The surface covered by this binder was mostly helical: a strip of hydrophobic side chains, bordered by glutamines and a glutamate in one region and by arginines in others. It belongs to a phage head morphogenesis domain-containing protein from Actinomycetes, and the binder was a 64-residue minibinder.

Target sequence: MSRVATLLAIRIRKAATQADLADIDAWWARVSPQIRQEIQLGQSATAFLTRRYLREHAALQGVDLSPVIVSLPSDQIDISLRVSGPVAFKDGMTQTGSEVAAARSMSRELEGTVARLTLAGGRQTTMQTFRARPAVMGWRRVIRGKGCPFCLMLRGRGVVYSKGTVNFRTHNHCRCTAELVYRRAAEPPDVRRLQQQWQEATAGTSGTEAIAAWRSYVRENNL

Starting binder sequence: MTFEEFAKEYAPGLTYPALRAALKAFFEKHKDKYSDEEIFEMIIKLFQGGPKNLKDFIKKLKKF

Predicted structure:
Amino acid sequence: MSRVATLLAIRIRKAATQADLADIDAWWARVSPQIRQEIQLGQSATAFLTRRYLREHAALQGVDLSPVIVSLPSDQIDISLRVSGPVAFKDGMTQTGSEVAAARSMSRELEGTVARLTLAGGRQTTMQTFRARPAVMGWRRVIRGKGCPFCLMLRGRGVVYSKGTVNFRTHNHCRCTAELVYRRAAEPPDVRRLQQQWQEATAGTSGTEAIAAWRSYVRENNL
Amino acid sequence: MTFEEFAKEYAPGLTYPALRAALKAFFEKHKDKYSDEEIFEMIIKLFQGGPKNLKDFIKKLKKF
């Protein structure tokens, strides 16, 4: 987990407490350019730290890995921030009629979005390196902190070997990362436990019913 | 390596003039003693130190 992503999430929460709720668009126009610059620096930082980690991790396994240098589109940052910022506030006002409730909702959305965007530097570095480097056989999801039912389900799938569909799925507030796999090996014990728990929780179910059963299982067993 | 090459590899998309000027000054100050990776790691450590905002970060870059 990157200290950079945590730092920026805390700073956006603090900045959001100072929002001009009578004129959210004016506030956004004033603060968003600096927020974007901080996120771009954060993305550069997580990408750099990830490149170093990948080289070190690979070297321990006898692999001389050359991680890729990634570039992330800046318009995706601006769009994501606007959706989680002023758009989310206005939706909250429509839903509740309360400036306080709308601001609280916007702050939660912004925190998740800022963390996700910052971590994208490292996540894209890992995924594009997997796609580009023959030495990398596959990747596996790594859960950071308490995993949500969706992330636990994805971790339970184990190693992904296919390069044609490389897509590290995330949600706002998701802190998961990916680790690269260079050799076939037995899945980690926690992955094997999740596979057994999935089978137990979803026995006799399918589709949306299975997903609902899994969510209940995760909650009831405090996973 | 020139600052422009450094910025392209380590800090693409940072266009705010005061930040860019501070990064250039930091790079030029340290390039004779440290590698490019070491210089960027120093920048990250200053950022991780929790400056209040972008202006405060720029001040810290100028001091170090």

In the starting model, the binder's third helix laid Phe40, Ile44 and Phe47 along a patch formed by target Val4, Leu8, Leu41, Ser44, Ala45 and Phe48. From the same helix, Glu37 and Glu41 made salt bridges with target Arg55 and Arg52, respectively. The binder's first helix reached target Ser44, Phe48 and Ile69, the following loop lay against target Gln37, Gln40 and Leu41, and the fourth helix met target Gln34 and Leu41.

All structures and effects on binding were computed with a model, and none was measured. Each candidate was made from the current lead, initially the starting binder, and compared with it.

## Candidate 1: p.Tyr10Leu

The predicted affinity conferred by p.Tyr10Leu trailed that of the starting binder. Tyr10, in the binder's first helix, had rested against target Phe48 and made a backbone hydrogen bond with target Ser44. With leucine there, the binder could not be placed reliably, so its new contacts were unknown. Leucine is hydrophobic but shorter and not aromatic, and it may have been a poorer partner for the target's ring. Tyr10 stayed.

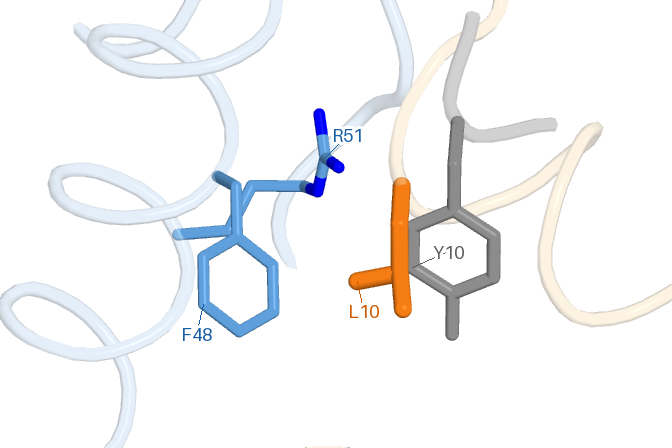
The p.Tyr10Leu site beside target Phe48 and Arg51, with the old side chain in gray, the new one in orange and target residues in blue. Throughout, dashed lines are the polar contacts of just the one model drawn; a bond that most other predictions lack is treated as absent in the text.

## Candidate 2: p.Ile44Leu

The p.Ile44Leu form of the binder was predicted to grip the target about as tightly as the current lead. Ile44, in the binder's third helix, sat against target Ala45 and Phe48. Leucine kept those neighbours and also reached target Leu49. This hydrophobic patch apparently accepted either isomer, but the extra contact brought no evident benefit, and the mutation was not kept.

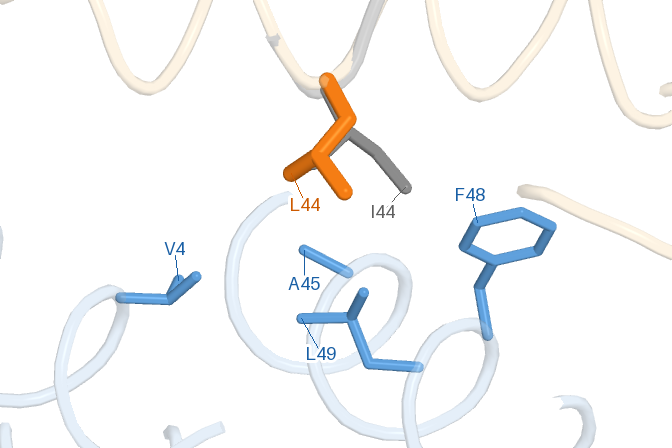
The p.Ile44Leu site with target Val4, Ala45, Phe48 and Leu49.

## Candidate 3: p.Leu14Ile

When binding was computed for the p.Leu14Ile variant, it bound more strongly than the current lead. This binder loop residue touched target Gln40 and Leu41 both before and after the mutation. The gains appeared elsewhere: binder Tyr16 now met target Gln34, and binder Phe40 met target Ala45. Isoleucine branches closer to the backbone and restricts it more, which may have seated the loop and its surroundings better. This candidate became the current lead.

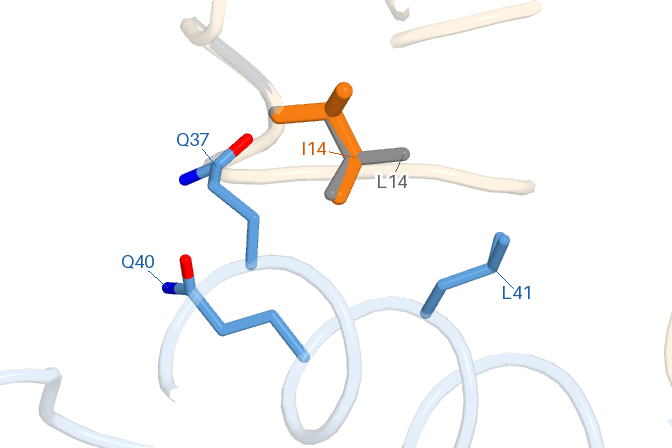
The p.Leu14Ile site with target Gln37, Gln40 and Leu41.

## Candidate 4: p.Glu41Gln

The modelled affinity with p.Glu41Gln roughly equalled that of the current lead. In the binder's third helix, the salt bridge from Glu41 to target Arg52 became a neutral hydrogen bond. Binder Tyr10 also lost its backbone hydrogen bond with target Ser44, and binder Tyr16 its contact with target Gln34. A polar partner for the arginine seemed sufficient here, even without a charge. The lead was unchanged.

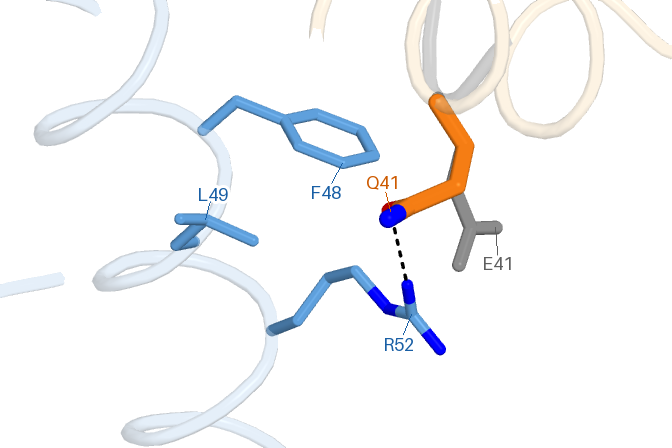
The p.Glu41Gln site with target Phe48, Leu49 and Arg52.

## Candidate 5: p.Ala11Asn + p.Leu19Arg

The p.Ala11Asn + p.Leu19Arg form was predicted to hold the target far less tightly than the current lead. Ala11, in a binder loop, had only grazed target Ser44, and Leu19, in the binder's second helix, had only grazed target Gln37. The variant gave no dependable complex, and such marginal contacts did not explain so large a loss. Either polar replacement might have disturbed the binder's own fold. Both were discarded.

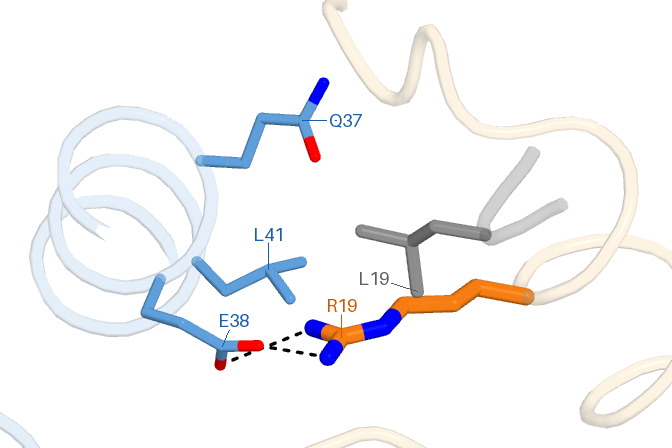
The p.Leu19Arg site with target Gln37, Glu38 and Leu41.

## Candidate 6: p.Pro12Ser + p.Phe47Glu

Assessed for binding, the p.Pro12Ser + p.Phe47Glu variant was predicted to be much weaker than the current lead. Binder Pro12, in a loop, had scarcely reached target Ser44, whereas Phe47 in the third helix had nestled among target Val4, Leu8, Leu41 and Gly42. The variant's position on the target was uncertain. Burying a carboxylate in that nonpolar pocket would probably be costly, although losing the proline's rigidity could also have contributed. Neither mutation was kept.

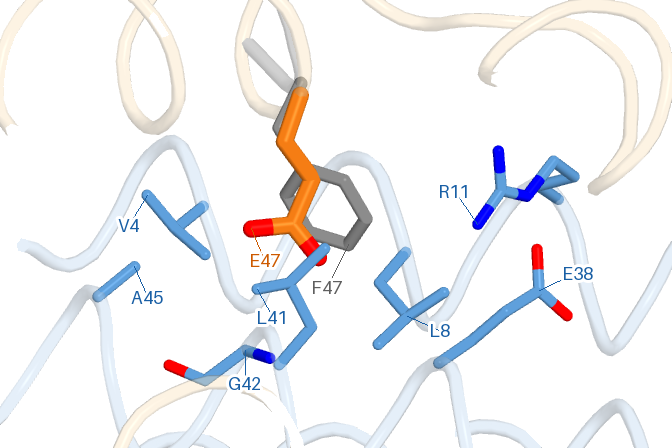
The p.Phe47Glu variant laid onto the earlier design's pose, with target Val4, Leu8, Arg11, Glu38, Leu41, Gly42 and Ala45.

## Candidate 7: p.Phe40Ala + p.Leu54Glu

The computed affinity conferred by p.Phe40Ala + p.Leu54Glu fell far behind that of the current lead. Binder Phe40 had covered target Leu41, Ser44, Ala45 and Phe48, while Leu54, in the binder's fourth helix, had leaned on target Gln34 and Glu38. No trustworthy arrangement emerged for the variant. Alanine would be expected to leave a cavity in the interface, and glutamate to repel target Glu38, but their shares of the loss could not be separated. The lead stood.

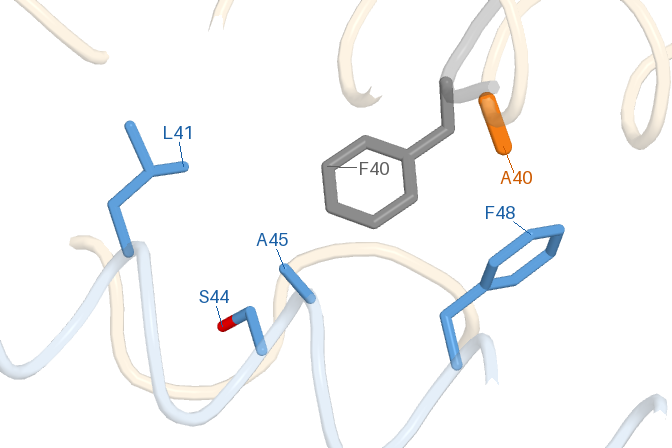
The p.Phe40Ala site with target Leu41, Ser44, Ala45 and Phe48.

## Candidate 8: p.Tyr16Asn + p.Pro51Phe

The p.Tyr16Asn + p.Pro51Phe form gripped the target more tightly than the current lead in the prediction. Both positions lay in binder loops. Asn16 kept the tyrosine's packing and backbone hydrogen bond with target Gln37 but gave up target Gln34. Pro51 had made a backbone hydrogen bond with target Arg11; Phe51 instead lay against target Glu38, and binder Lys52 took over the bond to the arginine.

Binder Phe47 also gained target Leu7, while binder Phe40 lost target Ala45. Removing the proline may have let its loop settle differently, though neither mutation was tested alone. Both were carried into the new lead.

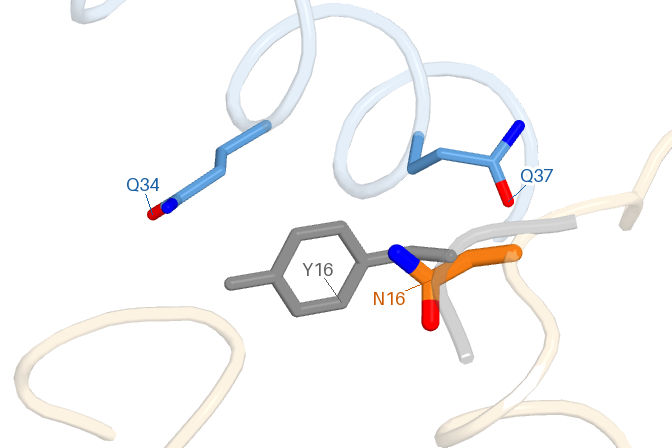
The p.Tyr16Asn site with target Gln34 and Gln37.

## Candidate 9: p.Gln48Arg + p.Lys52Phe

For the p.Gln48Arg + p.Lys52Phe variant, computed binding was about as strong as for the current lead. In the binder's third helix, Arg48 retained the glutamine's contact with target Val4 but brought a positive charge near target Arg3. Binder loop position 52 kept its backbone hydrogen bond with target Arg11, which plausibly depended little on the side chain. Both positions seemed tolerant, unless opposing effects cancelled. Neither mutation was retained.

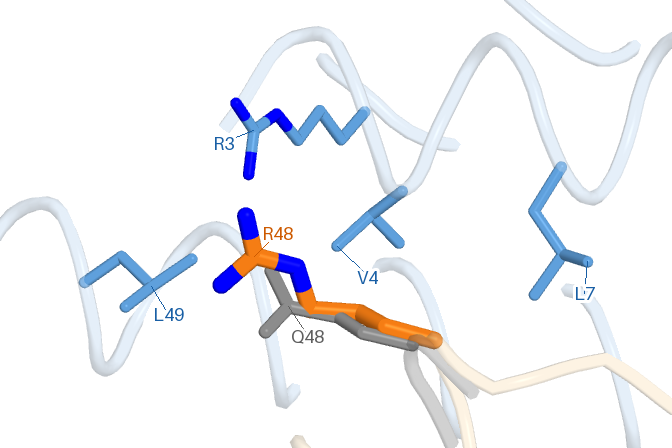
The p.Gln48Arg site with target Arg3, Val4, Leu7 and Leu49.

## Candidate 10: p.Leu54Tyr

The affinity predicted for p.Leu54Tyr fell short of the current lead's. In the binder's fourth helix, tyrosine preserved the leucine's packing and backbone hydrogen bond with target Glu38 and added a contact with target Gln34. The contacts therefore did not explain the decline; perhaps the larger, stiffer ring fitted this polar edge less comfortably. Leu54 stayed.

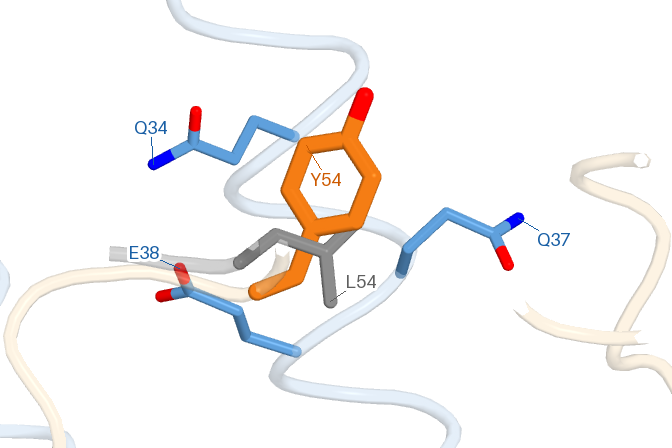
The p.Leu54Tyr site with target Gln34, Gln37 and Glu38.

## Candidate 11: p.Glu9Gln + p.Ile14Tyr

The p.Glu9Gln + p.Ile14Tyr form had a far looser predicted grip than the current lead. Position 9, in the binder's first helix, still touched target Ile69, and loop position 14 still touched target Gln40 and Leu41. Binder Phe47 lost target Leu7, which hardly accounted for the size of the drop. Since even exchanging leucine for isoleucine had mattered at position 14, the bulky tyrosine was a reasonable suspect, but the lost charge at position 9 could not be cleared. Both were dropped.

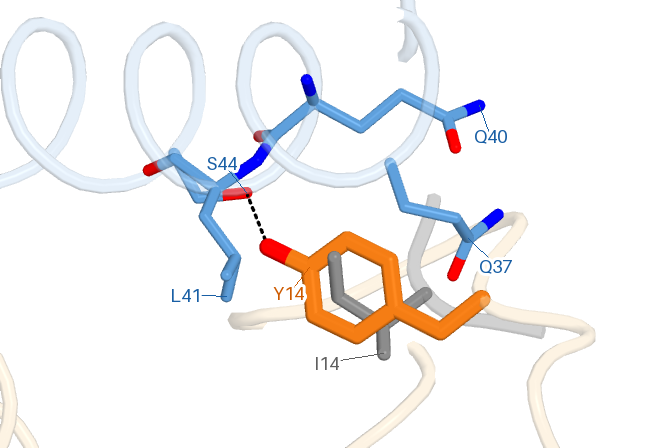
The p.Ile14Tyr site with target Gln37, Gln40, Leu41 and Ser44.

## Candidate 12: p.Glu41Asp + p.Phe51Asp

When the p.Glu41Asp + p.Phe51Asp variant was modelled, it bound about as strongly as the current lead. Though shorter than glutamate, binder Asp41 still met target Phe48 and formed the salt bridge with target Arg52. Binder Asp51 exchanged the ring's contact with target Glu38 for a backbone hydrogen bond with target Arg11, and binder Phe47 lost target Leu7 and Gly42. This suggested that an aromatic residue at position 51 was not essential. The lead remained as it was.

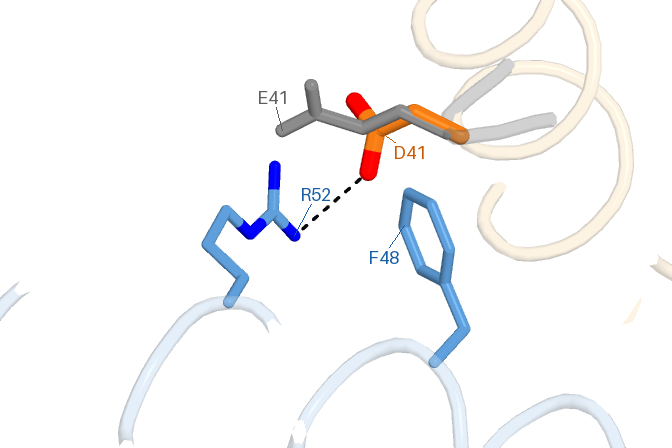
The p.Glu41Asp site with target Phe48 and Arg52.

## Candidate 13: p.Glu41Gln + p.Phe47Tyr

The expected affinity with p.Glu41Gln + p.Phe47Tyr approximately matched that of the current lead. Binder Gln41 stayed against target Phe48 and again replaced the salt bridge to target Arg52 with a hydrogen bond. Binder Tyr47 kept target Val4, Leu41 and Gly42, lost target Leu7 and Leu8, and hydrogen-bonded to the backbone of target Glu38. The new polar bond may have offset the reduced hydrophobic packing. The pair was not carried forward.

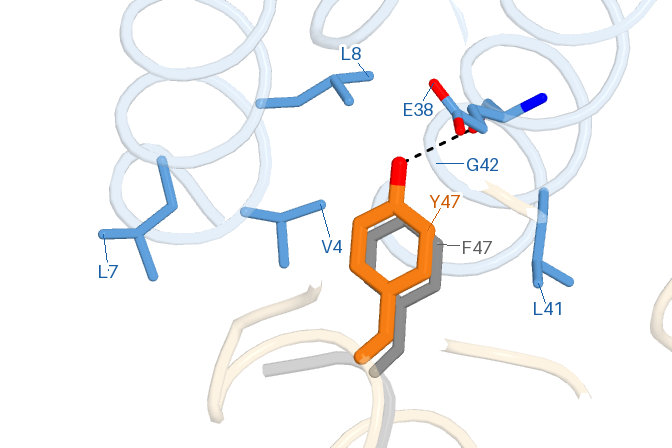
The p.Phe47Tyr site with target Val4, Leu7, Leu8, Glu38, Leu41 and Gly42.

## Candidate 14: p.Asn16Ser

The p.Asn16Ser form was computed to hold the target about as tightly as the current lead. In this binder loop, serine reproduced the asparagine's packing and backbone hydrogen bond with target Gln37. Tyrosine had made those contacts too, so the path of the backbone probably mattered more than the side chain. Asn16 stayed.

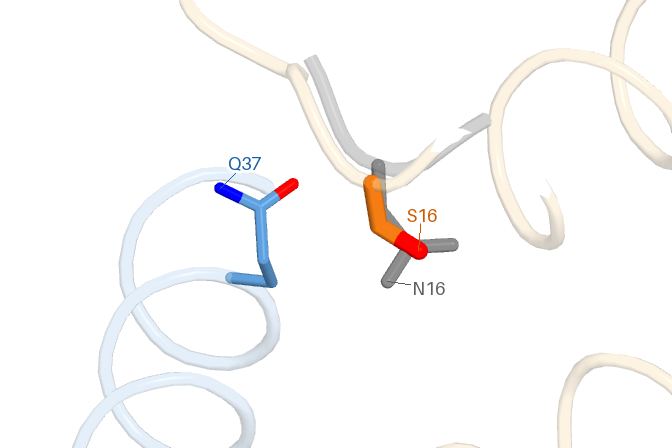
The p.Asn16Ser site with target Gln37.

## Candidate 15: p.Glu41Gln + p.Ile44Val

Binding of the p.Glu41Gln + p.Ile44Val variant was predicted to be stronger than that of the current lead. In the binder's third helix, Gln41 kept target Phe48 and traded the salt bridge to target Arg52 for a hydrogen bond, while Glu37 gained a salt bridge to that arginine. Binder Val44 retained target Ala45 and Phe48 and added target Leu49.

The smaller valine may have let the helix sit closer. Reaching Leu49 was unlikely to be the whole explanation, since leucine had done so without benefit. The glutamine alone had made little difference on an earlier lead, but the valine was never tested alone, so the gain belonged to the pair. Both were kept.

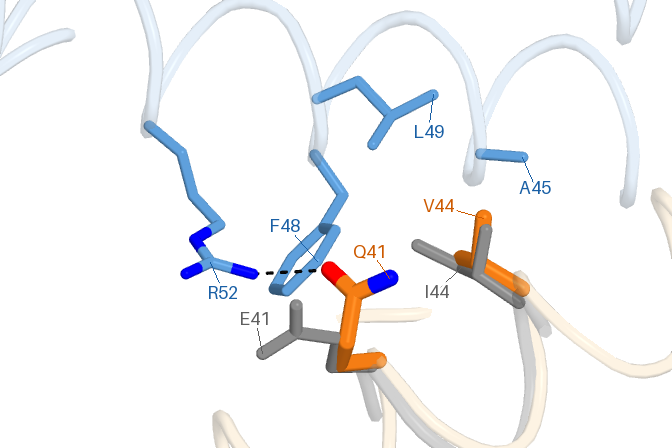
The p.Glu41Gln + p.Ile44Val sites with target Ala45, Phe48, Leu49 and Arg52.

## The resulting binder and the target's preferences

The best design was candidate 15, carrying p.Leu14Ile + p.Tyr16Asn + p.Glu41Gln + p.Ile44Val + p.Pro51Phe. Its predicted binding was far better than the starting binder's, and its interface was modelled with confidence.

Final binder sequence: MTFEEFAKEYAPGITNPALRAALKAFFEKHKDKYSDEEIFQMIVKLFQGGFKNLKDFIKKLKKF

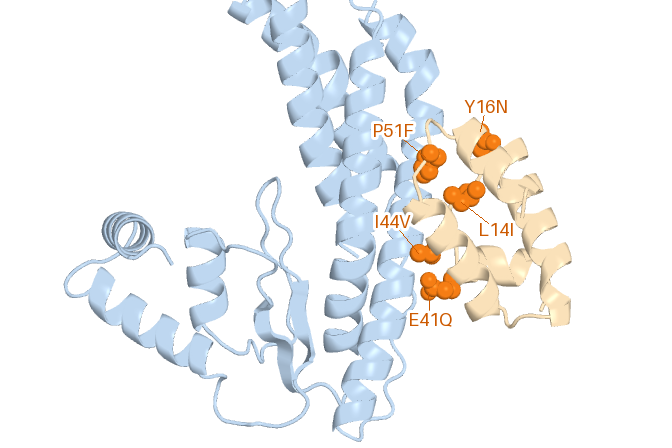
The whole final complex, with the target in pale blue, the binder in pale orange and the side chains that differ from the start as orange spheres.

The predictions favored a hydrophobic face on the binder's third helix: Phe40 against target Ser44 and Phe48, an aliphatic residue at 44 over target Ala45, and an aromatic ring at 47 among target Val4, Leu41 and Gly42. Beside it, they preferred tyrosine to leucine at binder position 10, isoleucine to leucine at 14, and leucine to tyrosine at 54.

At the rim, the favored designs met target Arg52 and Arg55 with binder Glu37, helped by an acid or amide at position 41; Gln41 combined with Val44 did best. Backbone hydrogen bonds tied the binder's loops to target Gln37 and Arg11, and binder positions 16, 48, 51 and 52 appeared to allow some variety.

The predictions argued against a charge at binder position 47, a tiny side chain at 40, an acid at 54, a bulky ring at 14, and the replacements tried at 9, 11, 12 and 19. Each of those warnings came from a paired mutation, so it applies most firmly to the combination tested.